# Tuning a minibinder for a DUF4332 protein

The target is a DUF4332 domain-containing protein from Candidatus Lokiarchaeota archaeon, possibly a single domain of it.

Target sequence: MEIIKYLGDLLAEKLDIKPAAARGLLKLGIMDRFGPFKVLNQLNFNDYKEVIQHEVKNRLELLEISNIEAIIEWLINSLVENQSIITLGEV

Starting design: DSELSESAMRLIYLISRALDRIVAELVKAGRPKEAREYMEEALRSGVRAIRSSGLSEGEAEEAIAYLKFEFIVKSRKFERELRELQ

Modelled complex:
Amino acid sequence: MEIIKYLGDLLAEKLDIKPAAARGLLKLGIMDRFGPFKVLNQLNFNDYKEVIQHEVKNRLELLEISNIEAIIEWLINSLVENQSIITLGEV
Amino acid sequence: DSELSESAMRLIYLISRALDRIVAELVKAGRPKEAREYMEEALRSGVRAIRSSGLSEGEAEEAIAYLKFEFIVKSRKFERELRELQ
């Protein structure tokens, strides 16, 4: 929820796309992994990490984005820096 | 307003999954012109569905922009699959 907004806004900056499209990219990745009805605020840190490393990465590969590994690493670092947001939102 | 609705995202997801399945089947069958036509119609149908969904104008425009972005992704997948068969 809030973590998706934070990560999506940062991803939008890296890809030079609209923030809503970047949040959509993350949400589609979550749906790719967990199905279209997973409640987003039930995701834990490892769930977000797995989605970024696999489903989001796959979509970036289809888009033929340069520096995918750097973008994925940057997203994971941002996730680690903000993991308290995930814990507070879930409690 | 910058947040996409859950219903719009689910619609986009379902269209994206249908594209993956049907486009792959048509390409494998040697019918890439029909696959291209299917993608074009799926985009038009998706735009119509979003516009008739009760979203505000701003929400609908954001959802349509993302649907078009997703179609860029799927078009690149289609061209890659077509090239690999040939």

The 86-residue binder meets the target with helices 1 and 3. On helix 1, M9, R10 and Y13 cover the target's G24, L28, M31, P36 and F37. On helix 3, Y66, F69 and V73 lie against the target's A21, L25, L28, L62 and L63. Binder E3 and E70 form salt bridges with target K27 and R59, respectively.

All structures and binding outcomes here are computed predictions, with no measurements behind them. Each trial mutates the current lead, the best binder so far, and is compared with it.

## Trial 1

Problem: Is there any binding benefit from E to M at position 62, in helix 3?

Solution: None; it is a predicted liability. E62 has no lasting hold on the target, yet with methionine the complex cannot be modelled reliably. The contacts do not explain this, and the starting design remains the current lead.

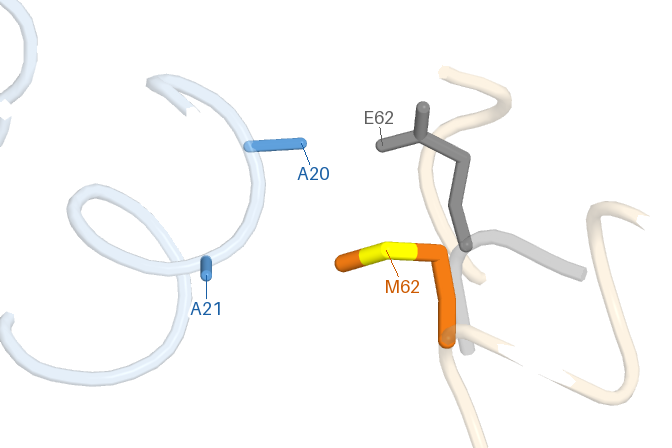
E to M at position 62 near target A20 and A21, with the old side chain gray, the new one orange and target residues blue. In every panel, a dashed line is a polar contact in that particular model; the text follows the consensus of the predictions, so the two can differ.

## Trial 2

Problem: Would R to K at position 76, in helix 3, make binding weaker or stronger?

Solution: Stronger, the prediction says. Arginine hydrogen-bonds to the backbone of target L63, whereas lysine rests against target L62. Binder E70 also gains contact with target L28. The slimmer side chain may let the helix settle more closely. This variant becomes the current lead.

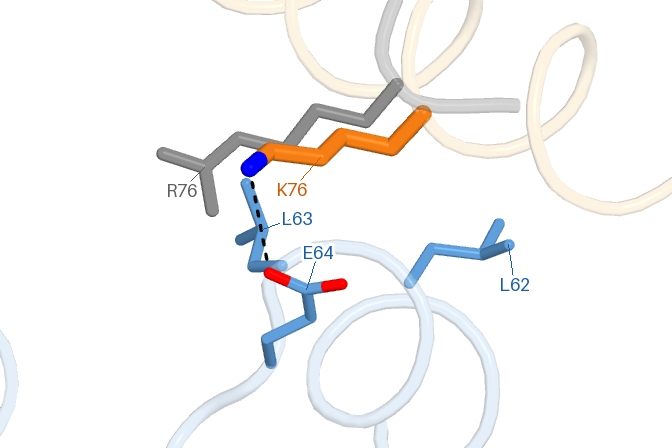
R to K at position 76, with target L62, L63 and E64.

## Trial 3

Problem: What is the binding outcome of I to P at position 72, in helix 3?

Solution: Predicted binding is greatly impaired. Isoleucine only grazes target L63, and proline loses that touch. Binder Y66 also loses its hydrogen bonds to the target backbone, and F69 leaves target L25. Proline probably distorts the helix that carries them.

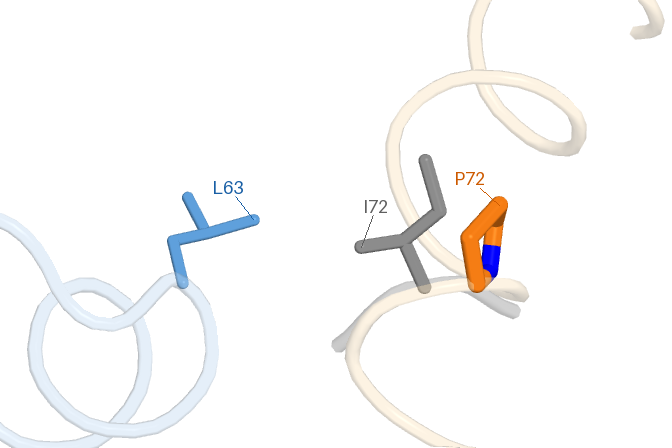
I to P at position 72, with target L63.

## Trial 4

Problem: What is the verdict on E to D at position 70, in helix 3?

Solution: Unfavourable, with much weaker predicted binding. Glutamate lies against target L28 and forms a salt bridge with target R59. Aspartate keeps the charge but is a carbon shorter, and no dependable placement emerges. Reach appears to matter here.

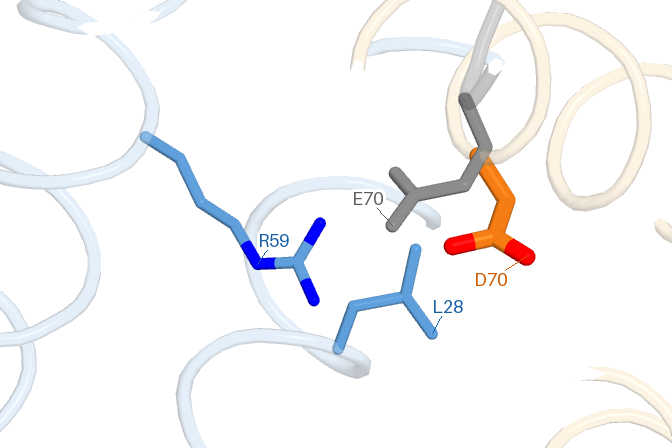
E to D at position 70, with target L28 and R59.

## Trial 5

Problem: After Y to W at position 13, in helix 1, does the binder attach better?

Solution: Yes, it is predicted to attach better. Tryptophan keeps tyrosine's contacts with target L28, M31 and P36 and adds a hydrogen bond to target D32. Its broad ring and NH donor seem to suit this nonpolar patch with an acidic edge. Although binder F69 loses target L25, W13 joins K76 in the current lead.

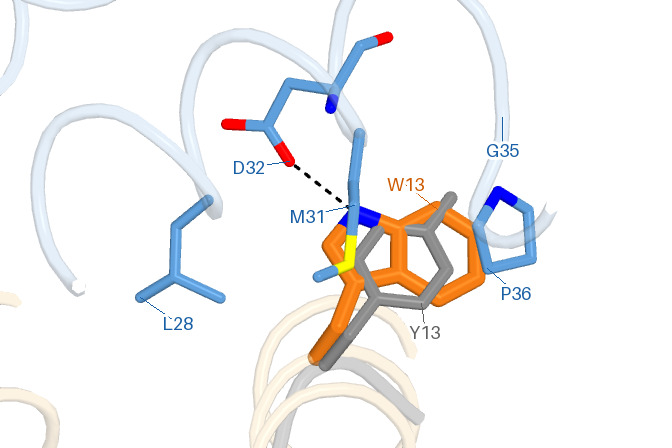
Y to W at position 13, with target L28, M31, D32, G35 and P36.

## Trial 6

Problem: Does binding benefit from I to E at position 12, in helix 1?

Solution: No, it is a large predicted liability. Isoleucine now nestles against target L28, while the glutamate variant finds no convincing position on the target. Burying a charge beside leucine is probably too costly.

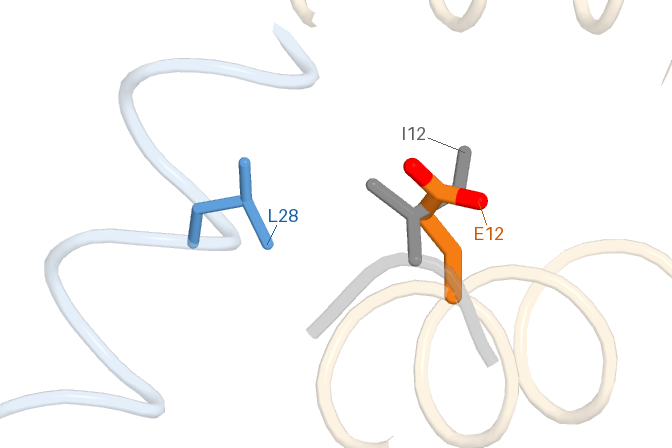
I to E at position 12, with target L28.

## Trial 7

Problem: Would E to D at position 62 weaken or strengthen binding?

Solution: Probably neither; the predictions are roughly equal. In the current lead, E62 pairs with target K18. Aspartate gives this up and just brushes target A20, while binder R80 gains a hydrogen bond to the backbone of target E61. That salt bridge looks dispensable, but E62 stays.

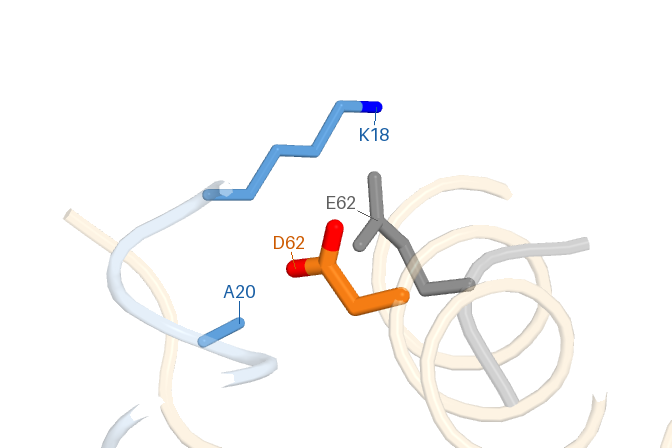
E to D at position 62, with target K18 and A20.

## Trial 8

Problem: How does binding respond to L to F at position 4, in helix 1, together with E to D at position 70?

Solution: It is severely impaired in the prediction. Phenylalanine loses leucine's light touch on target A20, G24 and K27. Aspartate still meets target L28 but loses the bridge to target R59. Trial 4 suggests that D70 could account for the drop, leaving F4's effect unknown.

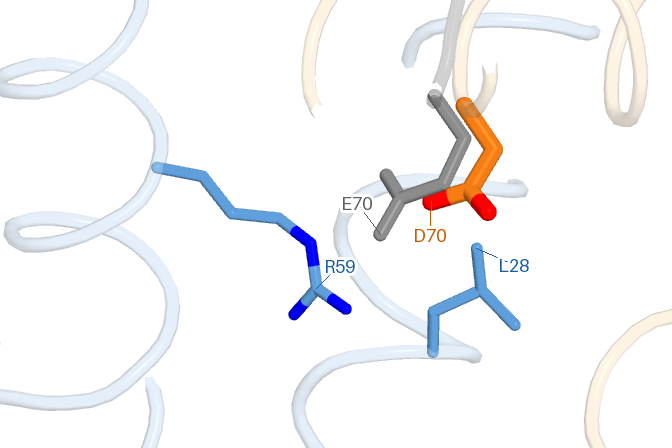
E to D at position 70, with target L28 and R59.

## Trial 9

Problem: What is the verdict on M to Y at position 9, in helix 1?

Solution: Neutral, with predicted binding essentially unchanged. Tyrosine keeps methionine's contacts with target G24 and L28, trades M31 for K27, and hydrogen-bonds to the backbone of target A20. Meanwhile binder E3 loses its bridge to target K27. Gains and losses may cancel, and M9 stays.

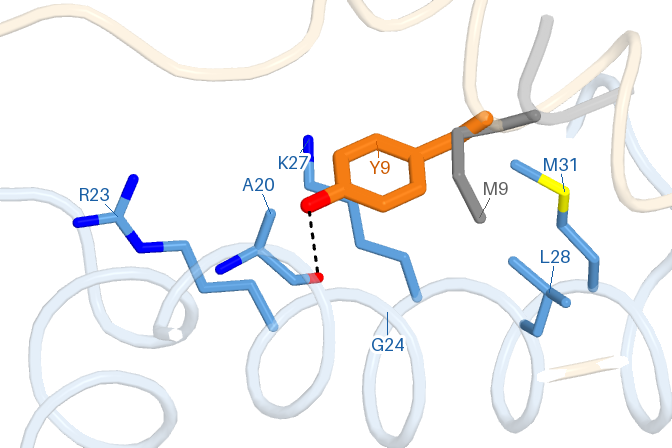
M to Y at position 9, with target A20, R23, G24, K27, L28 and M31.

## Trial 10

Problem: Does the binder attach better with E to R at position 62 and Y to R at position 66, both in helix 3?

Solution: No, it is expected to attach far less well. Position 62 loses its bridge to target K18. Y66 covers target A21, G24, L25 and L28 and hydrogen-bonds to the backbone there, whereas arginine only skims the patch. Added positive charge near target K18 and R23 may be repelled, but neither mutation can be blamed individually.

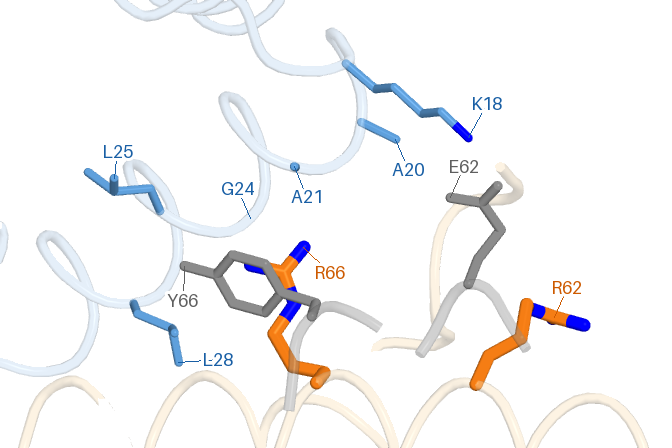
Y to R at position 66 and E to R at position 62, with target K18, A20, A21, G24, L25 and L28.

## Trial 11

Problem: Is anything gained from E to Y at position 3, in helix 1?

Solution: No benefit and no harm are predicted. Glutamate's salt bridges to target R23 and K27 disappear, and tyrosine finds no regular partner. Binder E62 picks up target R23, perhaps compensating. The current lead is kept.

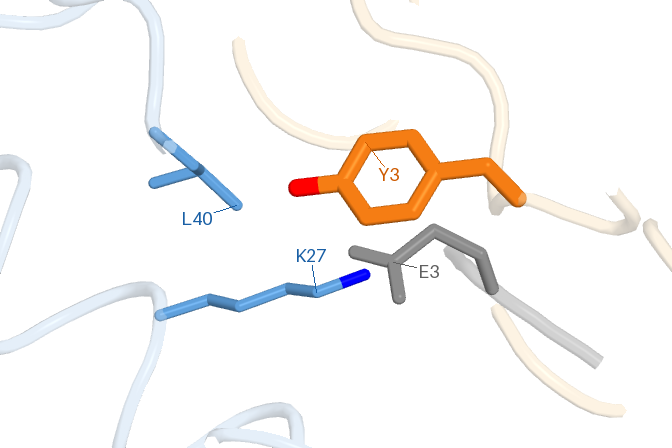
E to Y at position 3, with target K27 and L40 and the old binder laid onto the new pose.

## Trial 12

Problem: Would M to E at position 9, combined with Y to S at position 66, make binding weaker or stronger?

Solution: Much stronger, according to the prediction. Position 9 exchanges contacts with target G24, L28 and M31 for packing and a salt bridge with target K27, which binder E3 releases. Serine gives up tyrosine's backbone hydrogen bonds and lightly touches target A20, A21 and G24. Binder E62 now meets target A20 and pairs with R23.

Less bulk against this flat stretch of target helix, plus a well-placed acid, may allow a better fit, though the credit cannot be divided. Both mutations enter the current lead.

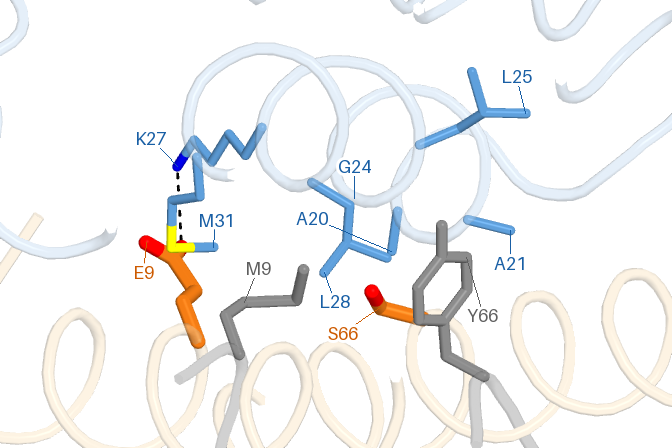
Y to S at position 66 and M to E at position 9, with target A20, A21, G24, L25, K27, L28 and M31.

## Trial 13

Problem: What is the binding outcome of K to H at position 74, in helix 3?

Solution: Predicted binding is about unchanged. Lysine sits near the like-charged target R59, and histidine makes no persistent contact. Any relief from repulsion may be offset by binder V73 losing contact with that arginine. K74 stays.

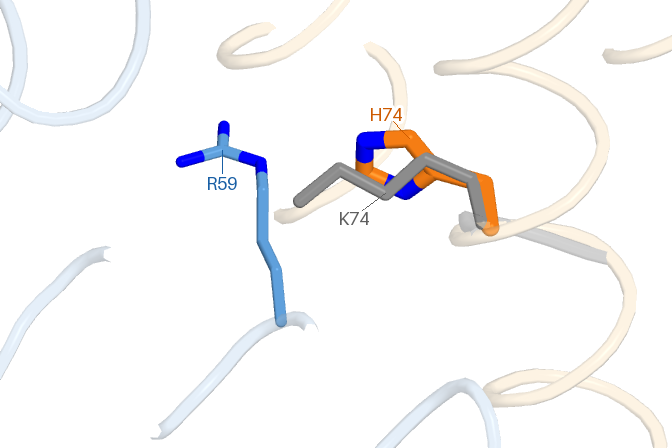
K to H at position 74, with target R59.

## Trial 14

Problem: What is the verdict on E to D at position 62 plus S to E at position 66?

Solution: Neutral, with similar predicted binding. Aspartate keeps target A20 but loses the bridge to R23. Glutamate at 66 leans on target G24, and binder S16 gains a hydrogen bond to target R59. The pair is tolerated but not carried forward.

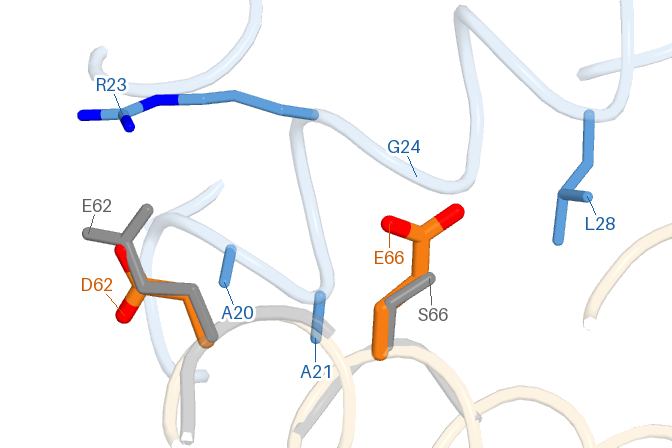
S to E at position 66 and E to D at position 62, with target A20, A21, R23, G24 and L28.

## Trial 15

Problem: After F to R at position 69, in helix 3, does the binder hold the target better?

Solution: No, its predicted hold is far poorer. Phenylalanine sits among target I17, A21, L25 and L63, while the arginine variant cannot be placed with confidence. This hydrophobic pocket probably cannot accommodate a charge.

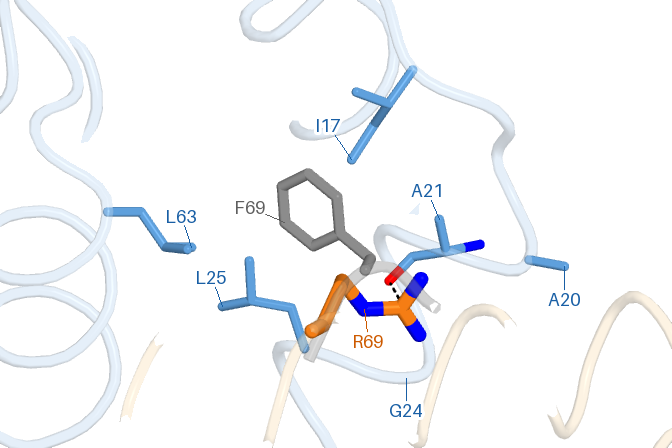
F to R at position 69, with target I17, A20, A21, G24, L25 and L63.

## Trial 16

Problem: Is there any benefit from K to F at position 74 with K to I at position 77, both in helix 3?

Solution: None; the pair is a major predicted liability. K74 lies near target R59 and K77 rests on target L62, but with both replaced the modelled arrangement becomes unreliable. The contacts give no clear reason, and the two effects cannot be separated.

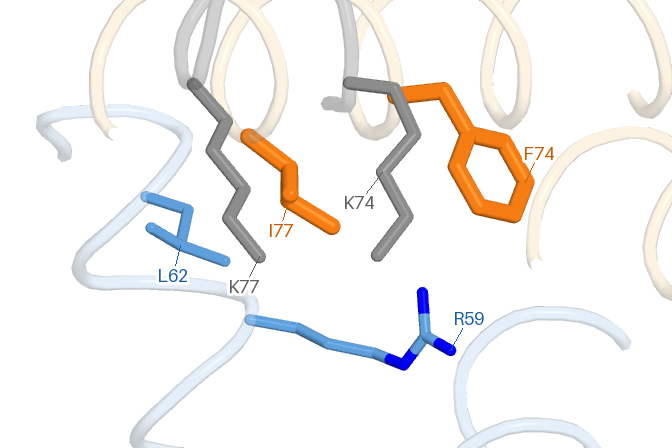
K to I at position 77 and K to F at position 74, with target R59 and L62.

## Trial 17

Problem: Would F to Y at position 69 with R to Q at position 83, both in helix 3, weaken or strengthen binding?

Solution: Probably neither; predicted binding is roughly equal. Tyrosine preserves the contacts with target I17, A21, L25 and L63, suggesting that either ring fits. Glutamine loses the salt bridge to target E64, while binder R80 gains a hydrogen bond to the backbone of target E61. The current lead stands.

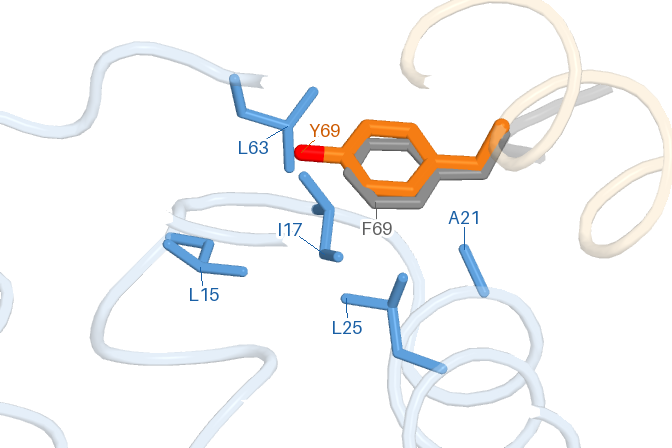
F to Y at position 69, with target L15, I17, A21, L25 and L63.

## What this target wants from a binder

The best design comes from trial 12 and carries E9, W13, S66 and K76. It is predicted to bind far better than the start, with a confidently modelled interface.

Final design: DSELSESAERLIWLISRALDRIVAELVKAGRPKEAREYMEEALRSGVRAIRSSGLSEGEAEEAIASLKFEFIVKSKKFERELRELQ

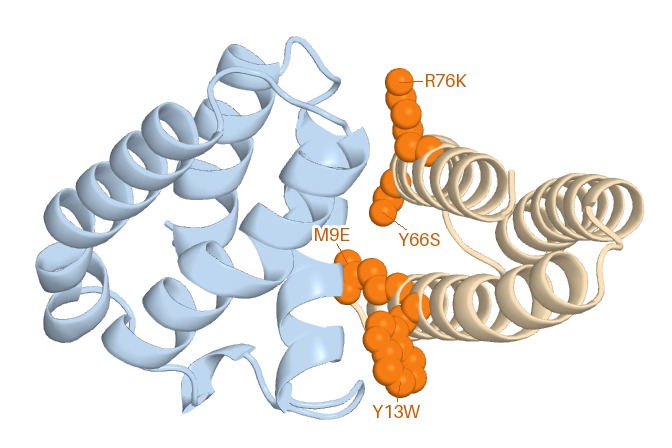
The whole final complex, with the target pale blue, the binder pale orange and side chains that differ from the start as orange spheres.

The predictions favor a nonpolar centre: binder I12 against target L28, W13 across target L28, M31 and P36 with a hydrogen bond to D32, and an aromatic ring at 69 in the target's I17, A21, L25 and L63 pocket. Binder V73 and K77 cover target L62, while R10 holds the target's P36 and F37 loop.

Around that centre, they favor acids facing the target's positive charges: E70 for R59, E62 for R23 and, in combination with S66, E9 for K27. Position 70 appears to need glutamate's length, whereas 62 tolerates aspartate. Lysine is preferred to arginine at 76, and the salt bridges from positions 3 and 83 look expendable.

The predictions argue against glutamate at 12, arginine at 69, aspartate at 70, proline at 72 and methionine at 62, and against combining R62 with R66 or F74 with I77.